The nanobody in this study covered a short strand and its flanking loops on the surface of a non-canonical purine NTP pyrophosphatase (RdgB/HAM1 family) from Nitrospina sp., reaching helices on either side.

Target sequence: MLDQFKFVTGNPNKAREVGEILNLPIDFVQVADLFEVQSPDLDVVVRHKAQQAYESLQYPVMVEDSGLLFHAWNGLPGALVKWFEESVGCEGMLKMMEGFVERGATAMCYFAVYDGCNMKIARGQVRGTLSNRMRGKNGFGWDVIFIPEGHEKTYGELSSKDKNTISHRRRALEELKLILK

Starting nanobody: DVQLVESGGGLVQAGGSLRLSCAASGFTFSKSFMYWGRQAPGKGREWVSGITLSGGYKAYASSVKGRFTISRDNAKNTLYLQMNNLKPEDTALYYCVKSDVFVGRPTFDDSFPDYWGQGTQVTVSS

Modelled complex:
Amino acid sequence: MLDQFKFVTGNPNKAREVGEILNLPIDFVQVADLFEVQSPDLDVVVRHKAQQAYESLQYPVMVEDSGLLFHAWNGLPGALVKWFEESVGCEGMLKMMEGFVERGATAMCYFAVYDGCNMKIARGQVRGTLSNRMRGKNGFGWDVIFIPEGHEKTYGELSSKDKNTISHRRRALEELKLILK
Amino acid sequence: DVQLVESGGGLVQAGGSLRLSCAASGFTFSKSFMYWGRQAPGKGREWVSGITLSGGYKAYASSVKGRFTISRDNAKNTLYLQMNNLKPEDTALYYCVKSDVFVGRPTFDDSFPDYWGQGTQVTVSS
């Protein structure tokens, strides 16, 4: 299963959520000077990350990339959302959206596993909307501005248990389990 | 050549404190993960603490958590271990360790190479 792979991530929160979703302790590995491609397209980012992580470790890897797609921006920021978080924050992203009527958004998570020969990609997504203000103190990243479809609360207002039952990361992990069988 | 020079060891009474330093050279310190390891007489090497590139994530062995604090100064190429409330079982040769890989659990992973200094002796008397 996943114990045959090293989960390479610079974000310990991703490893924590994976472990919570799977109800298993999940280790993470970080690699110094890992080359990462920058693109709004999660498929491009996650494939390059898997190749670079494998080349560095010479051992089977699992990597993850997540993104937030604003429908009014034709899918931007996508995988580049981290740059927006670091530059203007969630408050800044919401302020940039004030000029748009469309507030639909999609949360996306891609996992790639790569053993040096075969690469497999698992995908999960959750449609929703952007909140009008930051709400909640749980989770991480943009959780405080994303309201998943079927809910009135942001990811940041949901408990970890509630978020993890419906999240884009859970859906990607469910597909990953099927692919690895 | 990678060089890791530990200092700050010595003899201390139980309950006392010491601060270990590791001066690093021969590589880009800010781009390397750093650890402290130790070896008591007649025993194998033990993982003590680890720290990521920026110091944003720190990990500790359960036997030292709450008593030891790892830190790094990337401007001075120096790794530190503040050891408080020392116990006789902390007596060991303490090593500075450099690695290109960080493992998120409190253990050394033999799958990846690392570099060890010569160590500094810490002796805790009762």

Residues are numbered sequentially along each chain, without an antibody numbering scheme. Structures and outcomes were all computed, with each mutation's effect deduced from a predicted complex and nothing measured.

Initially, the nanobody's CDR3 made backbone hydrogen bonds to target F28, Q30 and A32, and salt bridges to target K6 and D27. CDR1 lay over the strand, while Y57 in CDR2 rested against target P12 and F28. Each design mutated the best nanobody so far, called the template, and was compared with it.

## Design 1: D100->N

In CDR3, D100->N removed the charge from a residue whose backbone hydrogen-bonded to that of target A32. The modelled interface became stronger, and this design became the template. N100 kept the bond, although nanobody F112 lost touch with target K6 and L57. A neutral amide may have been easier to accommodate near the acidic target D33.

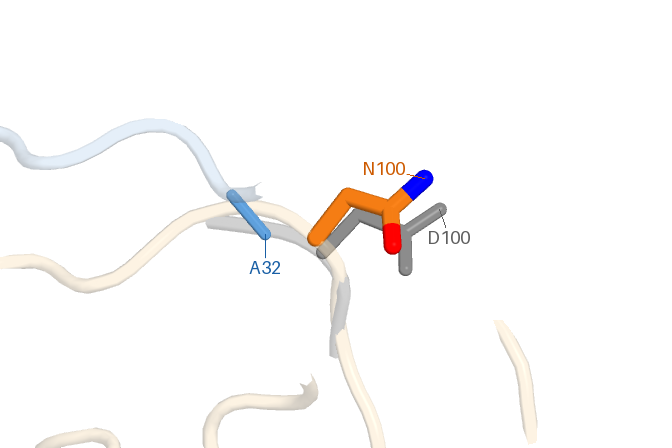
D100->N beside target A32, with the old side chain in gray, the new one in orange and target residues in blue. Only one of the repeated predictions is pictured each time, with dashes for its possible hydrogen bonds; a bond that most other predictions lack is treated as absent in the text.

## Design 2: T52->N

T52->N altered a CDR2 residue that only grazed target Q30. This nanobody was predicted to fall far short of the template, and the model could not place it reliably. So faint a contact hardly explained the loss; threonine's compact, branched shape may have supported the nanobody's own binding surface.

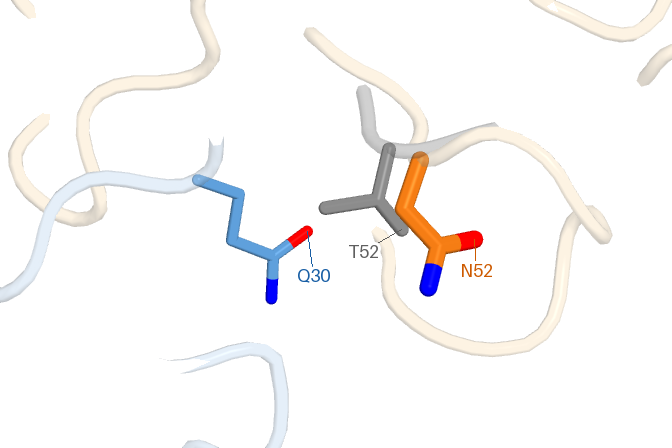
T52->N near target Q30.

## Design 3: F102->I

F102->I replaced a CDR3 ring that lay against target F28, at a position sharing a backbone hydrogen bond with target Q30. The predicted effect on binding was strongly negative. No dependable pose emerged, suggesting that hydrophobicity alone could not replace a flat aromatic face.

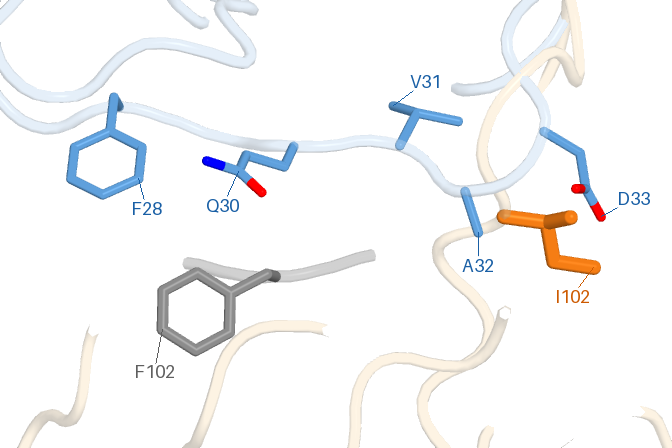
F102->I laid onto the template's pose, with target F28 and Q30 through D33.

## Design 4: T52->V

T52->V swapped a hydroxyl for a methyl group at the CDR2 position brushing target Q30. Computed complex formation seemed essentially unaffected, and the template kept threonine. V52 touched Q30 just as lightly, while nanobody F112 regained target K6 and L57. Since valine was tolerated and asparagine was not, shape probably mattered more here than polarity.

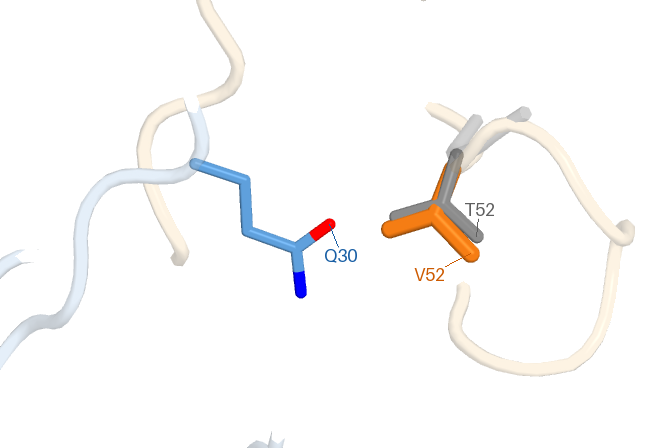
T52->V near target Q30.

## Design 5: F102->H

F102->H put a smaller, polar ring in place of the phenyl group resting on target F28. The predicted interface became much weaker, with no trustworthy placement of the nanobody. Aromaticity alone was apparently insufficient too: the site seemed to need a ring that was also large and nonpolar.

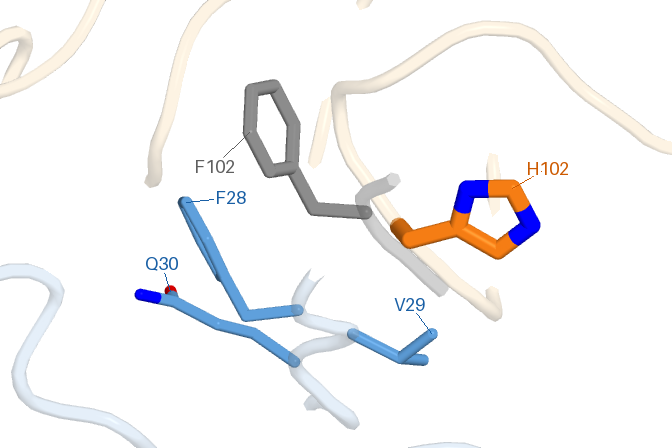
F102->H laid onto the template's pose, with target F28, V29 and Q30.

## Design 6: F33->I

In CDR1, F33->I changed a side chain that spanned target Q30, V31 and A32. The variant badly underperformed the template in the prediction, and its position on the target was uncertain. Isoleucine probably lacked the breadth to cover this stretch.

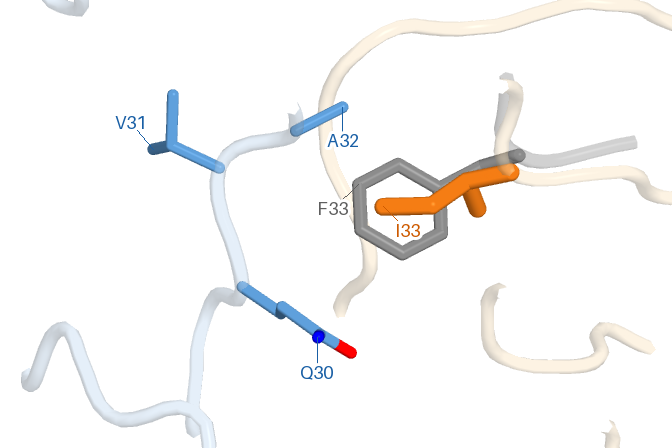
F33->I beside target Q30, V31 and A32.

## Design 7: N100->I

N100->I introduced a branched hydrocarbon where the CDR3 backbone bonded to target A32. The computed effect on binding was sharply negative, and no convincing pose was found. Although that bond did not use the side chain, branching next to the backbone may have disturbed the loop presenting it.

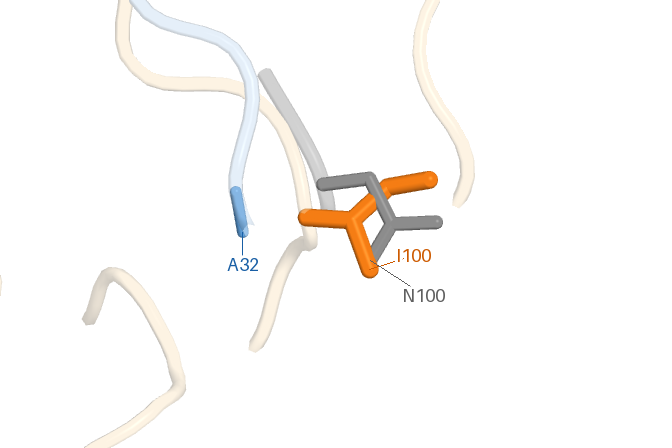
N100->I beside target A32.

## Design 8: T107->G

T107->G removed a CDR3 side chain that had no lasting contact with the target. The mutation seemed to favor the modelled complex, and it joined N100 in the template. G107 made no steady contact either, but nanobody F112 settled back against target K6 and L57. That contact had also returned in design 4 without benefit, so the gain may instead have come from greater freedom in the loop.

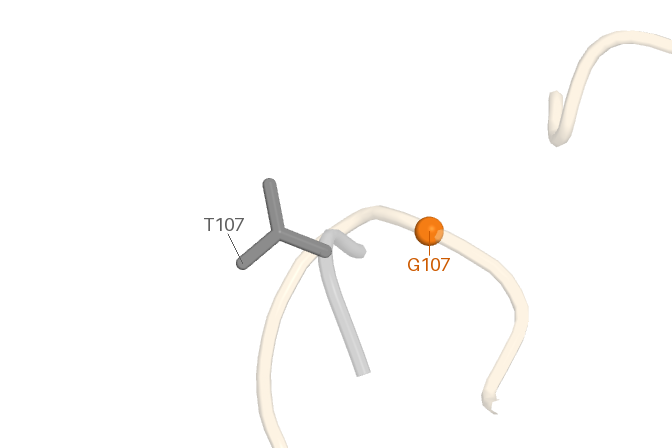
T107->G, with no target residue close enough to be drawn.

## Design 9: G104->M

G104->M added a long side chain to a CDR3 glycine whose backbone bonded to that of target F28. The modelled interface became far weaker, and the nanobody had no well-defined pose. Methionine may have crowded the target, or the loop may have needed backbone angles that only glycine adopts easily.

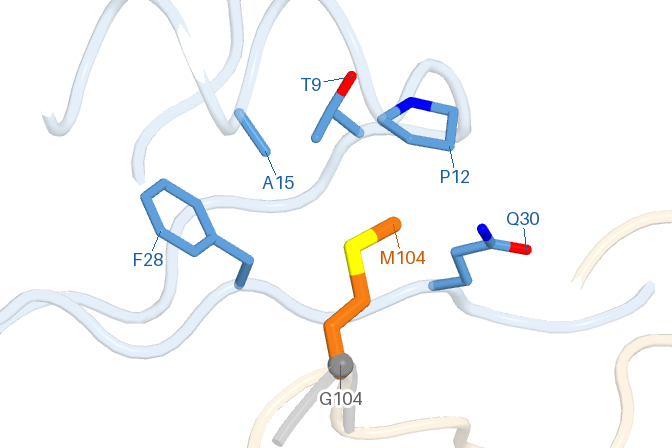
G104->M among target T9, P12, A15, F28 and Q30.

## Design 10: R105->L

R105->L replaced the CDR3 arginine that leaned on target D27 and formed a salt bridge with it. This nanobody was predicted to underperform the template and was dropped. L105 still touched D27, and the backbones of L105 and G104 gained hydrogen bonds to it, but the salt bridge was gone. A purely nonpolar side chain probably made a poor neighbor for the carboxylate.

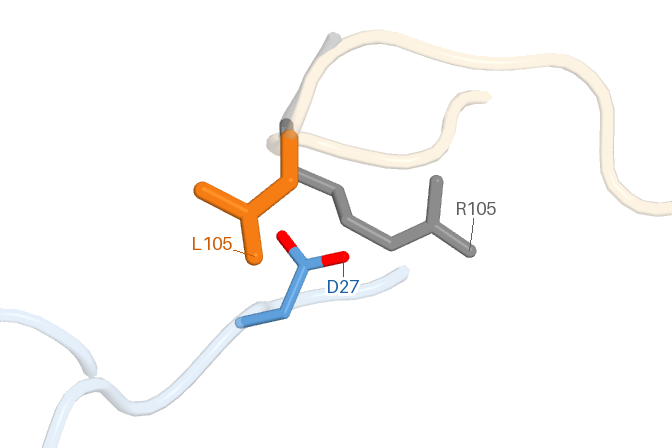
R105->L beside target D27.

## Design 11: P106->G

P106->G exchanged a rigid CDR3 proline, which had no steady target contact, for flexible glycine. The predicted effect on binding was positive, and the mutation entered the template. G106 itself stayed uninvolved, but the backbones of nanobody G104 and R105 now hydrogen-bonded to target D27, and the R105 salt bridge was no longer evident. Nanobody S111 gained a hydrogen bond to target K6, while F112 left K6 and L57 and lay against target S56. Removing the proline plausibly let the loop fit the surface more closely.

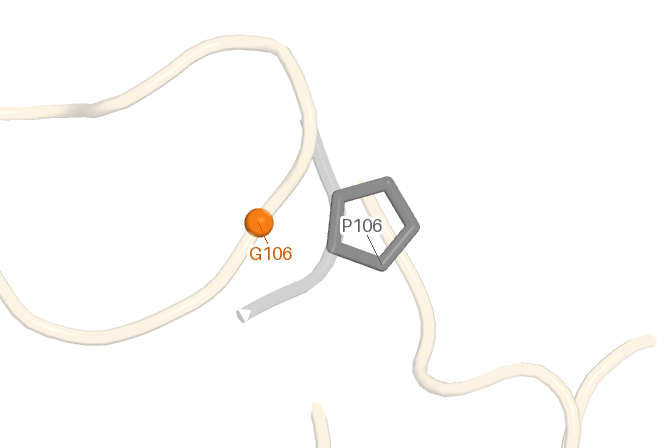
P106->G, with no target residue near enough to appear.

## Design 12: G104->R

G104->R placed a positive side chain at the glycine whose backbone now bonded to both target D27 and F28. The change seemed to disfavor the computed complex heavily, leaving no credible pose. Any attraction to D27 apparently could not compensate. As with methionine, the likely problem was side-chain bulk or lost backbone freedom.

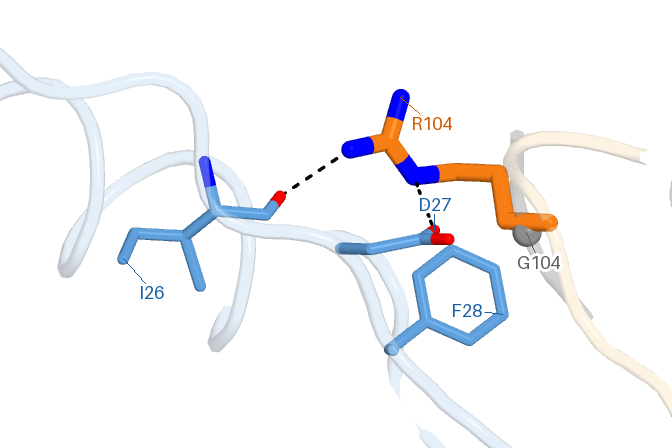
G104->R beside target I26, D27 and F28.

## Design 13: S111->R

S111->R replaced the CDR3 serine that hydrogen-bonded to target K6 and nestled against target L57. The predicted interface became neither stronger nor weaker, so serine stayed. R111 lost those contacts and brought a like charge close to K6, while nanobody F112 returned to L57. That may have offset the cost, or this edge of the interface may simply have been forgiving.

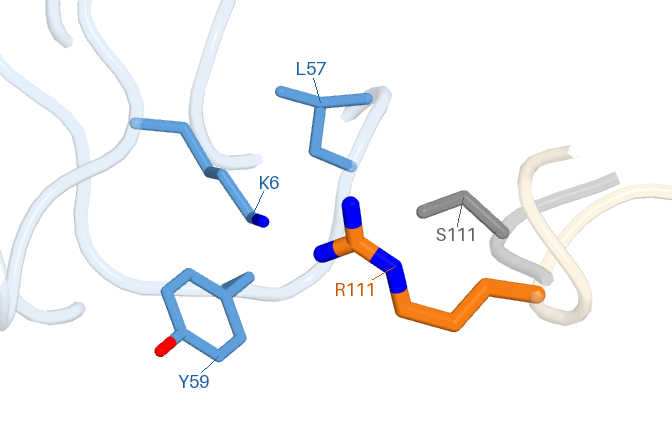
S111->R among target K6, L57 and Y59.

## Design 14: N100->I

N100->I was tried on the template carrying G106 and G107, where N100 both touched target A32 and bonded to its backbone. The variant again fell far below the template in the prediction. I100 retained the hydrogen bond but lost the close fit against A32, and nanobody F112 shifted from target S56 to L57. The more flexible loop evidently did not make isoleucine acceptable.

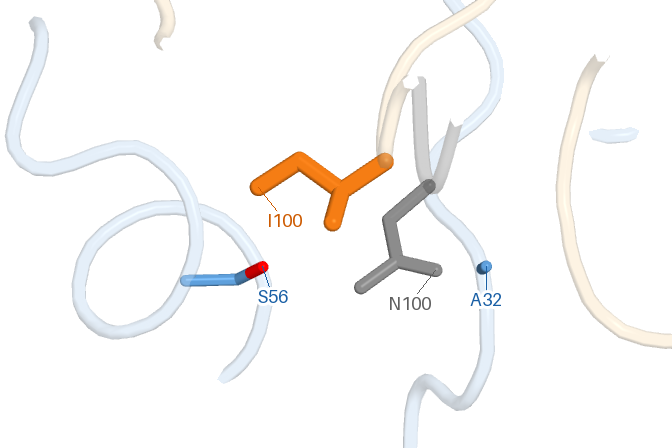
N100->I with target A32 and S56.

## Design 15: F102->Q

F102->Q substituted a flexible amide for the ring against target F28, where the backbone also bonded to target Q30. The modelled effect on binding was severely negative, and the placement was unreliable. Like isoleucine and histidine, glutamine presumably could not supply the broad nonpolar face that F28 favored.

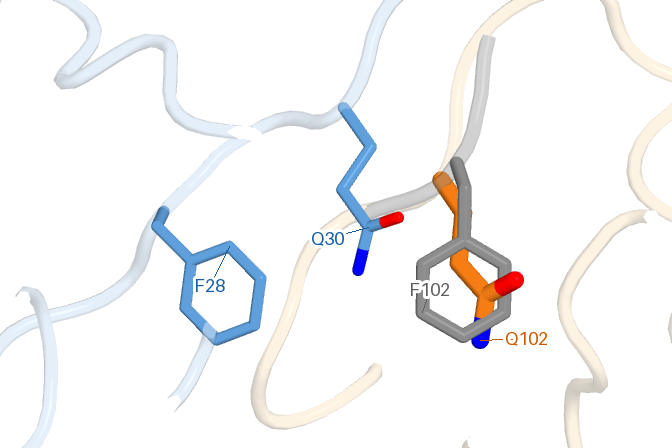
F102->Q beside target F28 and Q30.

## Design 16: R105->N

R105->N shortened and neutralized a residue that lay against target D27 and hydrogen-bonded to it through the backbone. Predicted complex formation seemed about unchanged, and arginine was retained. N105 preserved both interactions, so positive charge appeared dispensable in this template. Together with the leucine result, this hinted that polarity was enough, although leucine had been tested before P106->G.

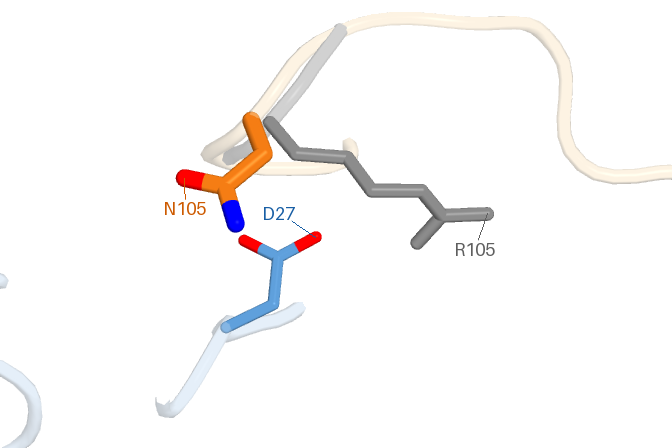
R105->N beside target D27.

## Design 17: N100->V

N100->V put a smaller branched hydrocarbon at the position that touched and hydrogen-bonded to target A32. The computed interface became weaker, though less drastically than with isoleucine. V100 kept the backbone bond but likewise lost the snug contact with A32. The site seemed to prefer a polar side chain without branching next to the backbone.

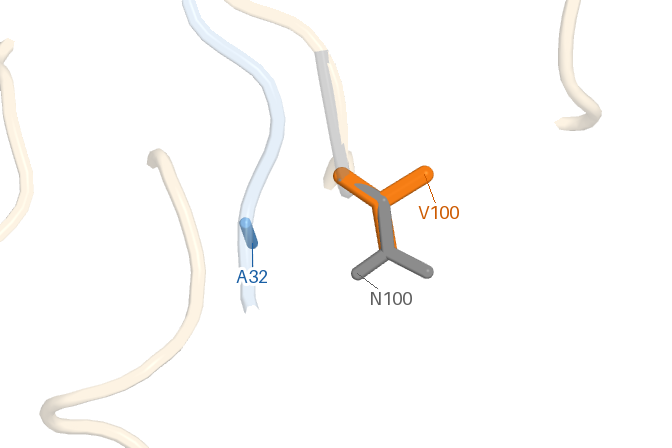
N100->V beside target A32.

## Design 18: F33->L

F33->L replaced the CDR1 ring covering target Q30, V31 and A32 with leucine. This nanobody was predicted to trail the template by a wide margin. L33 still reached Q30 and A32 but missed V31. With isoleucine also faring poorly, the strand appeared to need the full breadth of the ring.

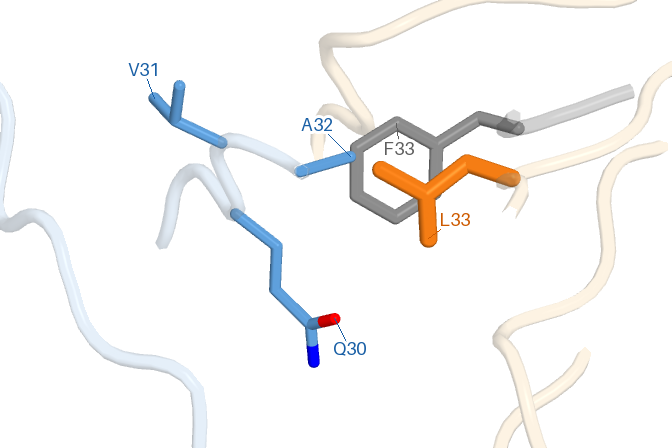
F33->L beside target Q30, V31 and A32.

## What the target wants

The best nanobody was design 11, combining D100->N, T107->G and P106->G. Its interface was confidently modelled, and it was predicted to bind far better than the starting sequence.

Final nanobody: DVQLVESGGGLVQAGGSLRLSCAASGFTFSKSFMYWGRQAPGKGREWVSGITLSGGYKAYASSVKGRFTISRDNAKNTLYLQMNNLKPEDTALYYCVKSNVFVGRGGFDDSFPDYWGQGTQVTVSS

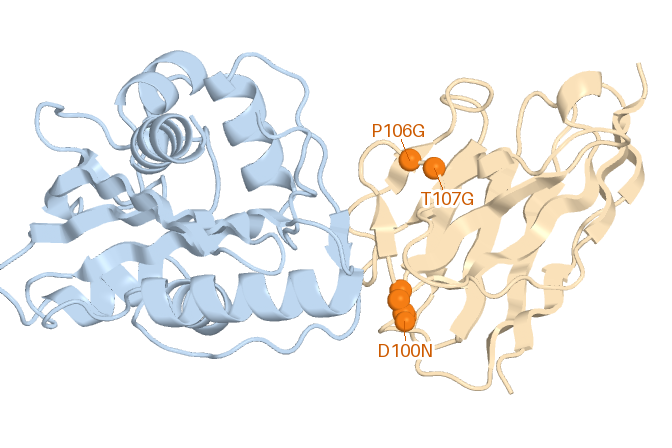
The whole final complex, with the target in pale blue, the nanobody in pale orange and the side chains that differ from the start as orange spheres.

The predictions favored a CDR3 that followed the target from D27 to A32, hydrogen-bonding through the backbone at nanobody positions 100, 102, 104 and 105. Within that stretch they favored asparagine at 100 and glycine at 104. Glycines at 106 and 107 each helped without steadily touching the target, probably by letting the loop settle. Two nanobody phenylalanines appeared central: F33 across target Q30 to A32, and F102 against target F28.

There was more latitude at nanobody position 105, where arginine or asparagine served, at 111, which accepted serine or arginine, and at 52, which took threonine or valine. Nanobody Y57 against target P12 and F28, and the salt bridge from D109 to target K6, persisted but were never tested.

The predictions argued against smaller or polar substitutes for the two phenylalanines, long side chains at 104, branched hydrocarbons at 100, leucine at 105 and asparagine at 52.